# Mutating a nanobody against an archaeal MoaD family protein

The target was a MoaD family protein from Archaea: MTSIVFRTFGNISAITKQNQMSMEFEGCTAEDFLNKLIEEFGEDMKKILFPGGSLSDLIFILINGRNIEGLEGLETKIKDGDTVSVLPMTAGG

The starting nanobody, numbered sequentially along its chain: DVQLQESGGGLVQAGGSLRLSCAASGSIDSIIAFGWWRQAPGKEREFVARILRDGVSRLADSVKGRFTISIDSAENTLALQMNRLKPEDTAVYYCFAFDEEEYWGQGTQVTVSS

Backbone model:
Amino acid sequence: MTSIVFRTFGNISAITKQNQMSMEFEGCTAEDFLNKLIEEFGEDMKKILFPGGSLSDLIFILINGRNIEGLEGLETKIKDGDTVSVLPMTAGG
Amino acid sequence: DVQLQESGGGLVQAGGSLRLSCAASGSIDSIIAFGWWRQAPGKEREFVARILRDGVSRLADSVKGRFTISIDSAENTLALQMNRLKPEDTAVYYCFAFDEEEYWGQGTQVTVSS
């Protein structure tokens, strides 16, 4: 179990109904965390994160302020106590 | 508070090139990403490209191989190099910056004639 602080923004916060929450998930990667989000919040979350089956170009995932695209992508390891932010670009939406 | 100023738009013939620039000022230390969106008449805004402070970038499939995005952290300027332009690239191009909020420039017109 990996324990983190999950920060939400935009249409993600509309689904979670919170701007920040503590979460635990099995595994240790960004992908494991995103799978936990889909498990917890269902198809609405899945459509935002993976609209075509791969991670949306409009979603930023930050671990302690570092975007996973500059790390190992979905294989990036998350540690206990990390802050994980999921930020959607809505284009003024 | 972030201000963005675009420049470099104009009229160009198909196959030509343009370089757009965007100067960023204000409270920019917290900005996660800079980028470009575009809007053609009668269409929704379309993602073009974005870049992180460490230089990691992503471009829309429609412009991959033709456009390049870069940032000069010392000058706080964002650039979009647009090569092999097509009439379909005609749009108003918006510079944007993103932290937890979206900040937008005024837009610069790019017109590609055949």
């Amino acid at each position: 179990m990996t324990s983190i602080v999950f920060r939400t923004f935009g249409n993600i916060s509309a689904i979670t109904k919170q701007n920040q929450m503590s979460m635990e998930f099995e595994g240790c990667t960004a992908e494991d965390f995103l799978n936990k989000l889909i498990e917890e919040f269902g198809e609405d979350m899945k459509k935002i994160l993976f609209p075509g089956g791969s991670l949306s170009d409009l979603i930023f995932i930050l671990i302690n302020g570092r975007n996973i695209e500059g790390l190992e992508g979905l294989e990036t390891k998350i540690k206990d106590g990390d802050t994980v932010s999921v930020l959607p670009m809505t284009a003024g939406g | 508070d972030v201000q963005l100023q675009e420049s470099g738009g104009g009229l160009v013939q198909a196959g030509g090139s343009l370089r757009l620039s965007c100067a960023a000022s204000g409270s920019i230390d917290s900005i996660i990403a800079f980028g470009w969106w575009r809007q053609a008449p009668g269409k929704e805004r379309e993602f073009v490209a974005r870049i992180l402070r460490d230089g990691v970038s992503r471009l829309a499939d429609s412009v991959k191989g033709r456009f390049t995005i870069s940032i000069d952290s010392a000058e706080n300027t964002l650039a979009l190099q647009m090569n092999r332009l097509k009439p379909e690239d005609t749009a108003v191009y918006y510079c944007f910056a993103f932290d937890e909020e979206e900040y937008w420039g005024q837009g610069t017109q790019v017109t590609v004639s055949s």

All structures and effects on binding here are a model's predictions, not laboratory measurements.

## I32L, R50Y, L52H and E102D

With I32L, R50Y, L52H and E102D, predicted affinity fell. The model could not place this candidate reliably, so only the old contacts offered clues. The binder's I32 had rested against target F60 and L62, and its L52 against N67. Binder R50 had formed a salt bridge with target E69, which tyrosine cannot do. Binder E102 had hydrogen-bonded to the target backbone at T90, A91 and G92, perhaps beyond a shorter aspartate's reach.

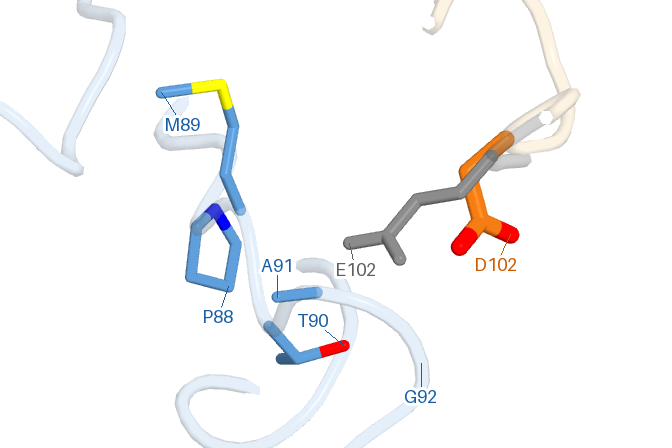
E102D overlaid on the parent's pose near target T90, A91 and G92, with the old side chain gray, the new one orange and the target blue. In every panel, a dashed line is a polar contact in that particular model; the text follows the consensus of the predictions, so the two can differ.

## L52M, R58K and F98G

Predicted affinity dropped sharply for L52M, R58K and F98G, and no dependable pose emerged. Glycine removed the CDR3 ring that had covered target F60 and L87, probably leaving a hydrophobic surface bare. Lysine kept the charge of binder R58, but may not have reproduced its salt bridges to target D57 and E69.

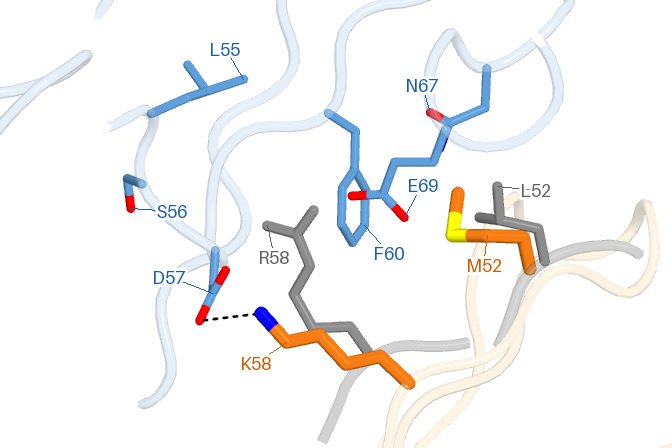
R58K and L52M beside target D57, F60, N67 and E69.

## L52H and D99I

The pair L52H and D99I also brought a steep fall in predicted affinity, leaving the binding geometry uncertain. Histidine put a polar ring where leucine had met target N67. Binder D99 had no lasting contact with the target, so any harm from replacing it may have come through the shape of CDR3.

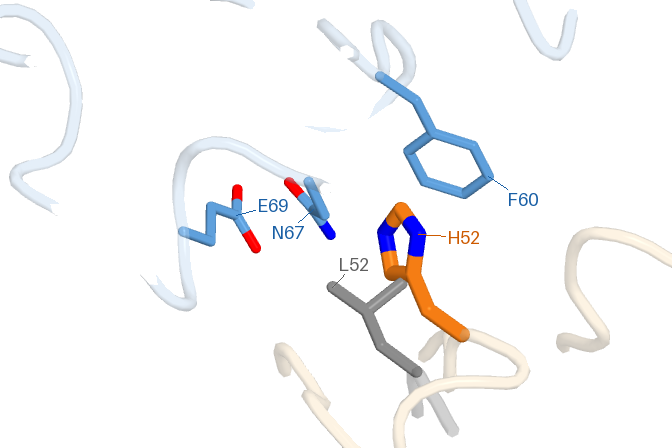
L52H near target F60, N67 and E69.

## D54K and V56K

Two CDR2 lysines, D54K and V56K, left predicted affinity about level. Binder K56 lay against target E69, as valine had, and added a hydrogen bond to its backbone. Meanwhile, position 54 gave up a faint touch on target G70, and binder L52 lost N67. These small gains and losses may have cancelled, and the parent sequence stayed.

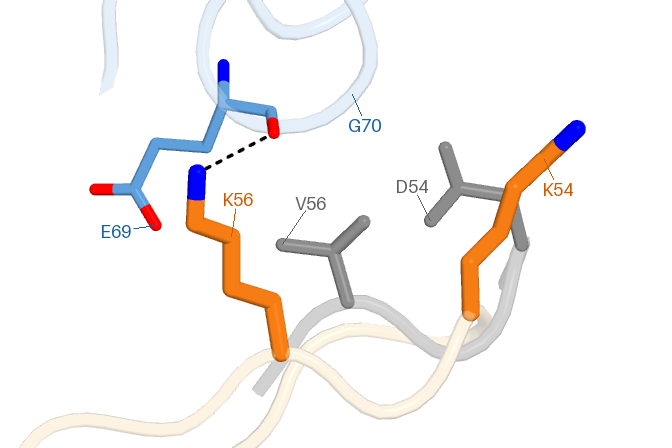
V56K and D54K with target E69 and G70.

## L52G, F96S and F98W

Predicted affinity held roughly steady with L52G, F96S and F98W. Glycine lost the contact with target N67, serine only grazed M89, and tryptophan sat against P88 and M89 instead of F60 and L87. Elsewhere, binder W37 reached target T90, and binder F47 and R50 reached D57, while I32 and E102 each gave up some contact. The interface seemed to rearrange without net benefit, and the mutations were not kept.

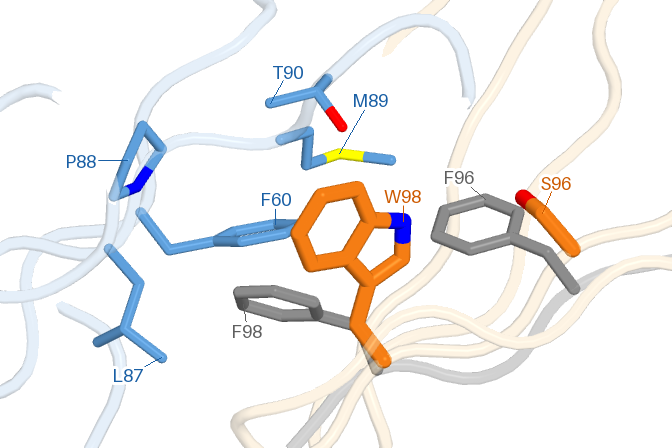
F98W and F96S among target F60, L87, P88, M89 and T90.

## I32F, D54G and V56I

Combining I32F, D54G and V56I made little difference to predicted affinity. The larger F32 in CDR1 retained target F60 and L62 and extended to L87. Binder I56 met target E69 just as valine had, and G54 lost the marginal contact with G70. The hydrophobic patch apparently had room for a ring, but the candidate did not displace the parent sequence.

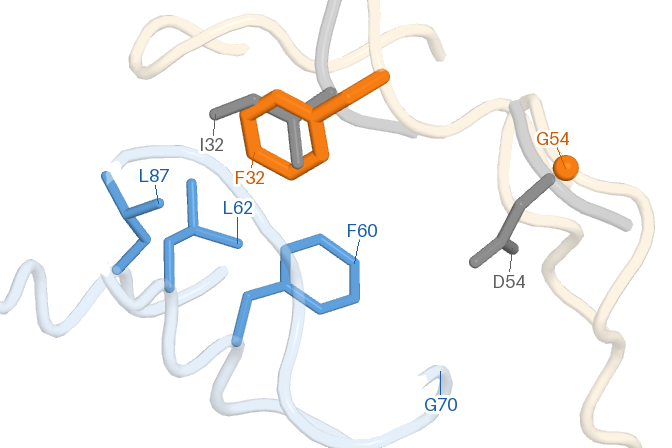
I32F and D54G with target F60, L62, G70 and L87.

## V56I and R58Y

With V56I and R58Y, predicted affinity rose, and this candidate became the parent sequence. Binder Y58 lay against target E69, giving up arginine's salt bridges to D57 and E69, while I56 shifted to G70. Binder L52 also reached E69, F47 met target D57, and R50 hydrogen-bonded to the D57 backbone. The salt bridge from binder E100 to target R7 disappeared.

Closer packing around E69 may have outweighed the lost charge pairs. V56I had already appeared in a neutral candidate, which hinted at a role for tyrosine, though neither mutation was tested alone.

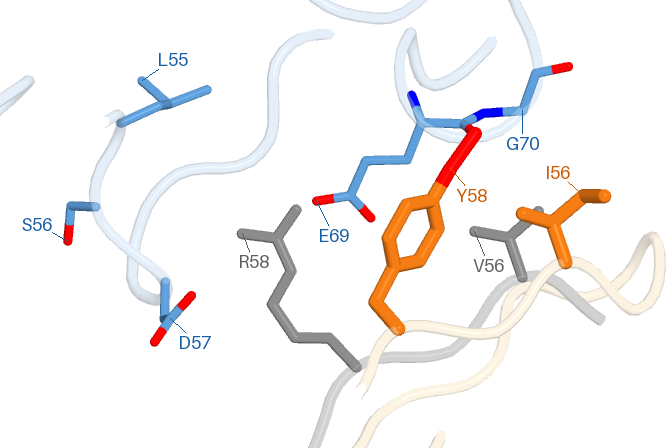
R58Y and V56I near target D57, E69 and G70.

## Y58D and E102D

Y58D and E102D sent predicted affinity far down, with no trustworthy placement of the nanobody. Aspartate at binder position 58 would bring negative charge near target D57 and E69, making repulsion a plausible cause. Shortening binder E102 may also have broken its hydrogen bonds to target T90 and A91.

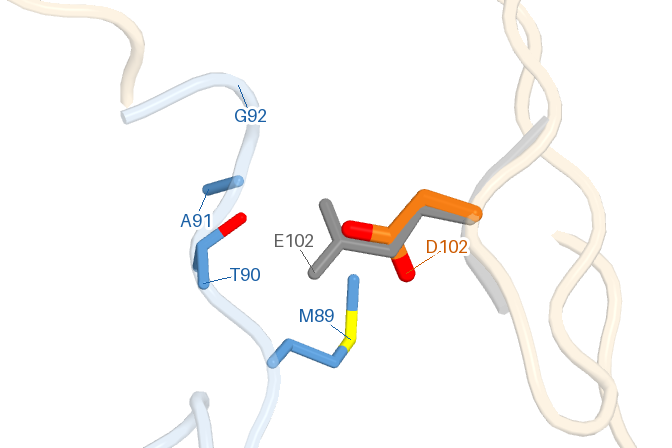
E102D superimposed on the parent's pose beside target M89, T90, A91 and G92.

## R53P, Y58R and E102M

Predicted affinity climbed with R53P, Y58R and E102M, and all three were carried forward. Binder position 53 stayed clear of the target. The restored R58 lay against target D57, without its original salt bridges. M102 gave up glutamate's hydrogen bonds to target T90 and A91 but remained against M89. Binder R50 also reached M89, W37 gained T90 and F47 gained L58, while L52 lost N67.

The hydrogen bonds from position 102 were evidently dispensable. A flexible, nonpolar side chain may suit target M89 better, although proline could also have helped by stiffening CDR2.

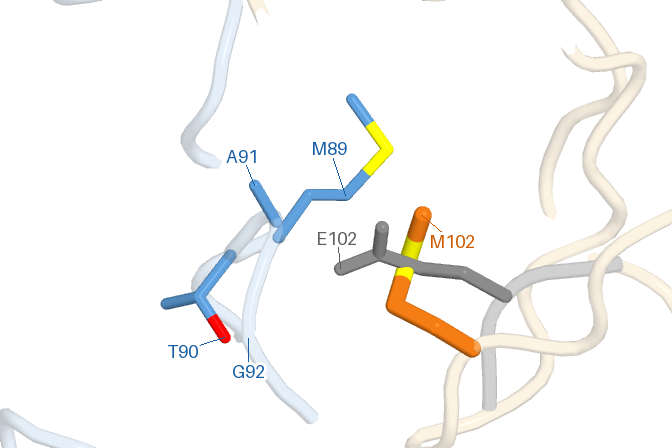
E102M next to target M89, T90, A91 and G92.

## I32V, L59K, F96Y and E100W

A large drop in predicted affinity followed I32V, L59K, F96Y and E100W. The pose was too uncertain to read. Valine shortened the side chain touching target F60, tyrosine added a hydroxyl beside M89, and tryptophan brought bulk where binder E100 had fitted against F9 and L87. Binder L59 had only brushed target D57. Any of these changes could have contributed.

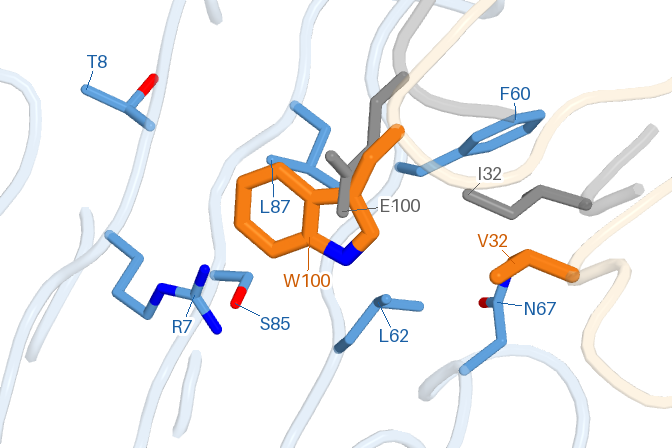
E100W and I32V with target R7, F60, L62 and L87.

## R50S, L52I and R58H

R50S, L52I and R58H lowered predicted affinity greatly, and the model found no convincing complex. Binder R50 had done two jobs, lying along target F60 and M89 while pairing its charge with E69. Serine is too short and uncharged to do the same. The other mutations reshaped the binder side chains facing target F60, E69 and D57, so the loss could have been shared.

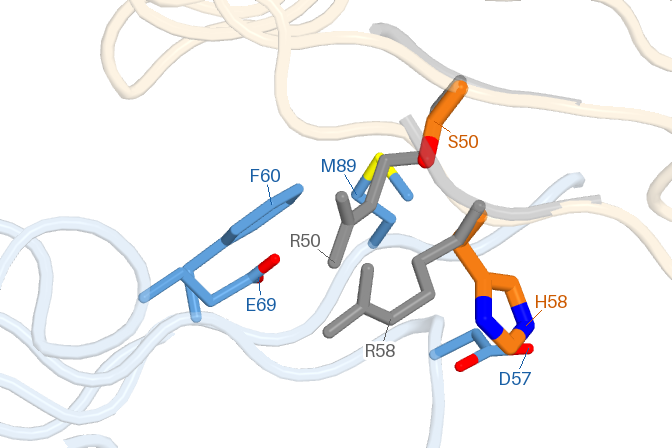
R50S and R58H overlaid on the parent's pose near target D57, F60, E69 and M89.

## I32F, R58N and F98W

For I32F, R58N and F98W, predicted affinity fell a long way. Binder F32 added target L62 to its F60 contact, and N58 hydrogen-bonded to D57. W98 kept target F60, L87 and M89 but lost P88. Elsewhere, binder L52 regained N67, while W37 lost T90 and R50 lost M89.

Each aromatic mutation had appeared in a neutral candidate on an earlier parent sequence. Together they may have crowded the patch around target F60, or the shorter, uncharged N58 may have been responsible.

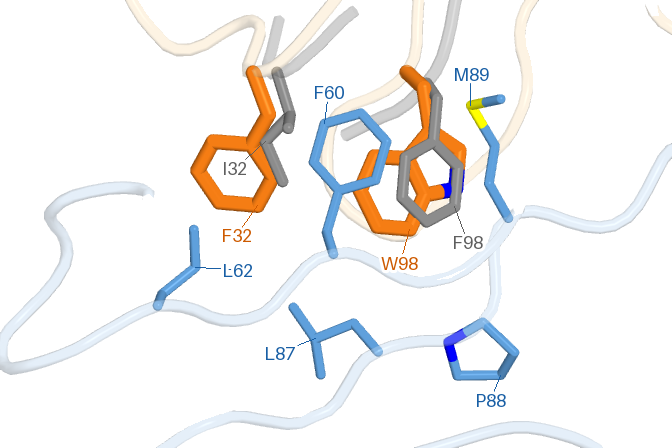
F98W and I32F around target F60, L62, L87, P88 and M89.

## R50M, F96Y, F98Y and E100L

Predicted affinity was much lower with R50M, F96Y, F98Y and E100L, and the nanobody's position was unresolved. Methionine could mimic the nonpolar stem of binder R50, but not its salt bridge to target E69. The tyrosines added hydroxyls against the largely nonpolar surface of target F60, L87, P88 and M89, where they may have lacked partners. Leucine removed the charge from binder E100, which had touched target F9 and L87.

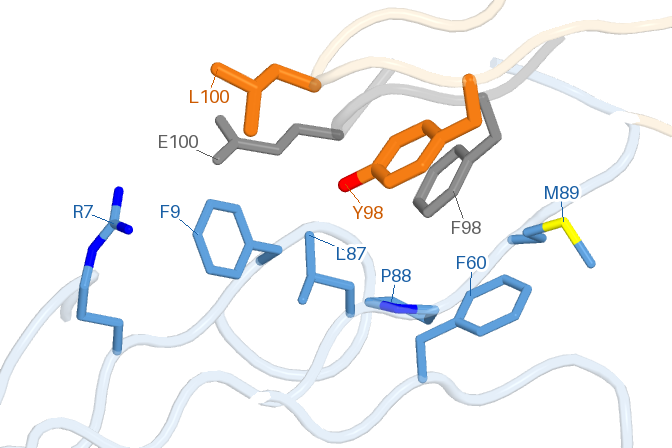
F98Y and E100L superimposed on the parent's pose with target R7, F9, F60, L87, P88 and M89.

## I32T, A33P and F96K

The candidate carrying I32T, A33P and F96K showed a major decline in predicted affinity and gave no reliable structure of the complex. Binder I32 and A33 had both touched target F60. Threonine made that contact more polar, proline may have distorted CDR1, and lysine placed a charge where F96 had met the nonpolar target M89.

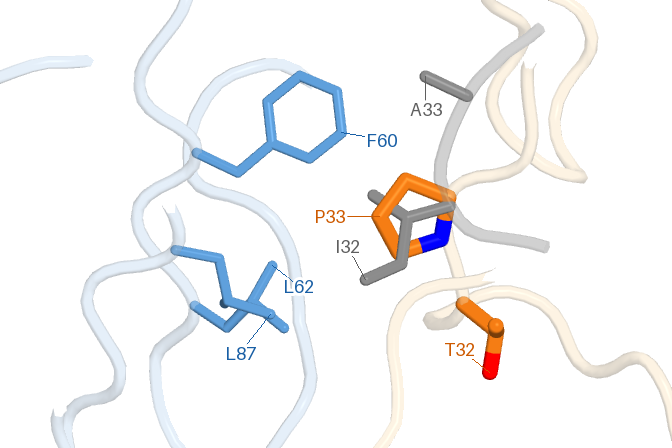
I32T and A33P near target F60, L62 and L87.

## I32V, R50G, L52Y and L59F

With I32V, R50G, L52Y and L59F, predicted affinity fell heavily, again without a credible pose. Glycine erased binder R50's salt bridge and its contacts with target F60 and M89. Valine trimmed another of F60's partners, while tyrosine may have been too bulky for the place of L52 beside F60 and E69. The effect of L59F, at the rim near target D57, was unclear.

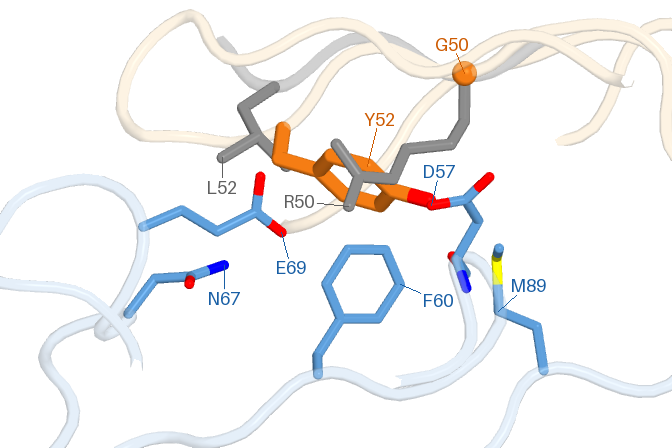
L52Y and R50G overlaid on the parent's pose beside target D57, F60, N67, E69 and M89.

## I28L, F34Y, D54S and E101R

I28L, F34Y, D54S and E101R raised predicted affinity and were kept. None of these binder positions held a consistent contact with the target before or after, so the contacts did not explain the gain. Changes in loop shape or overall charge were possible causes.

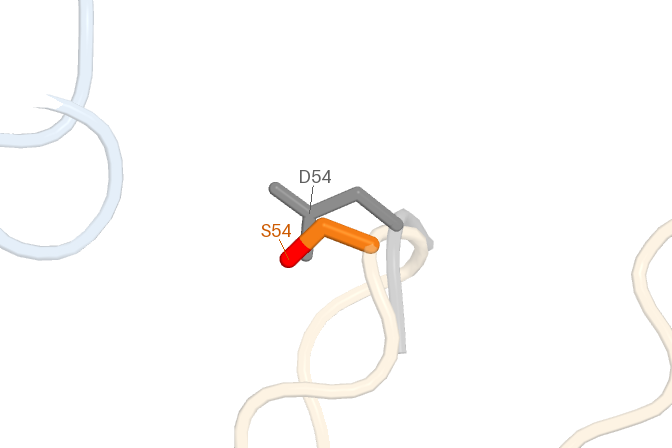
D54S, with no target residue close enough to be drawn.

## The best design

That last candidate was the best overall, with predicted affinity far above the start and an interface modelled with moderate confidence. It carried I28L, F34Y, R53P, D54S, V56I, E101R and E102M, with position 58 back at arginine.

Its sequence: DVQLQESGGGLVQAGGSLRLSCAASGSLDSIIAYGWWRQAPGKEREFVARILPSGISRLADSVKGRFTISIDSAENTLALQMNRLKPEDTAVYYCFAFDERMYWGQGTQVTVSS

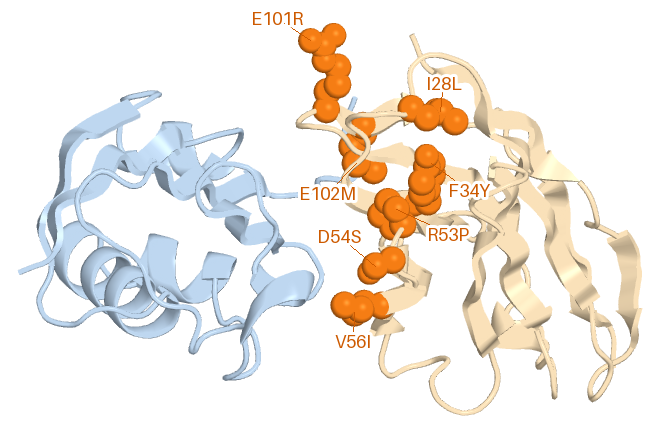
The final complex, with the target pale blue, the binder pale orange and side chains that differ from the start as orange spheres.

## What this target wants from a binder

The predictions favored nonpolar cover for target F60, L62, L87, P88 and M89. Binder I32, A33 and L52 gathered around F60, F98 stretched from F60 to M89, and F96 and M102 lay against M89. The aromatic framework residues W37, F47 and W104, never mutated, covered target L58 and the stretch from M89 to A91.

At the acidic edge, the predictions favored arginine at binder position 50, whose stem touched target F60 and M89 while its tip paired with E69. Every candidate replacing it lost predicted affinity, though always alongside other mutations. Position 58 did best with arginine or tyrosine, and I56 added contact with E69. On the other side, binder E100 paired with target R7 and touched F9 and L87.

The predictions argued against aspartate at binder positions 58 and 102, glycine at 98, a smaller residue at 32, tyrosine or lysine at 96, and enlarging 32 and 98 together. Because mutations always came in groups, these warnings applied most firmly to the combinations tried.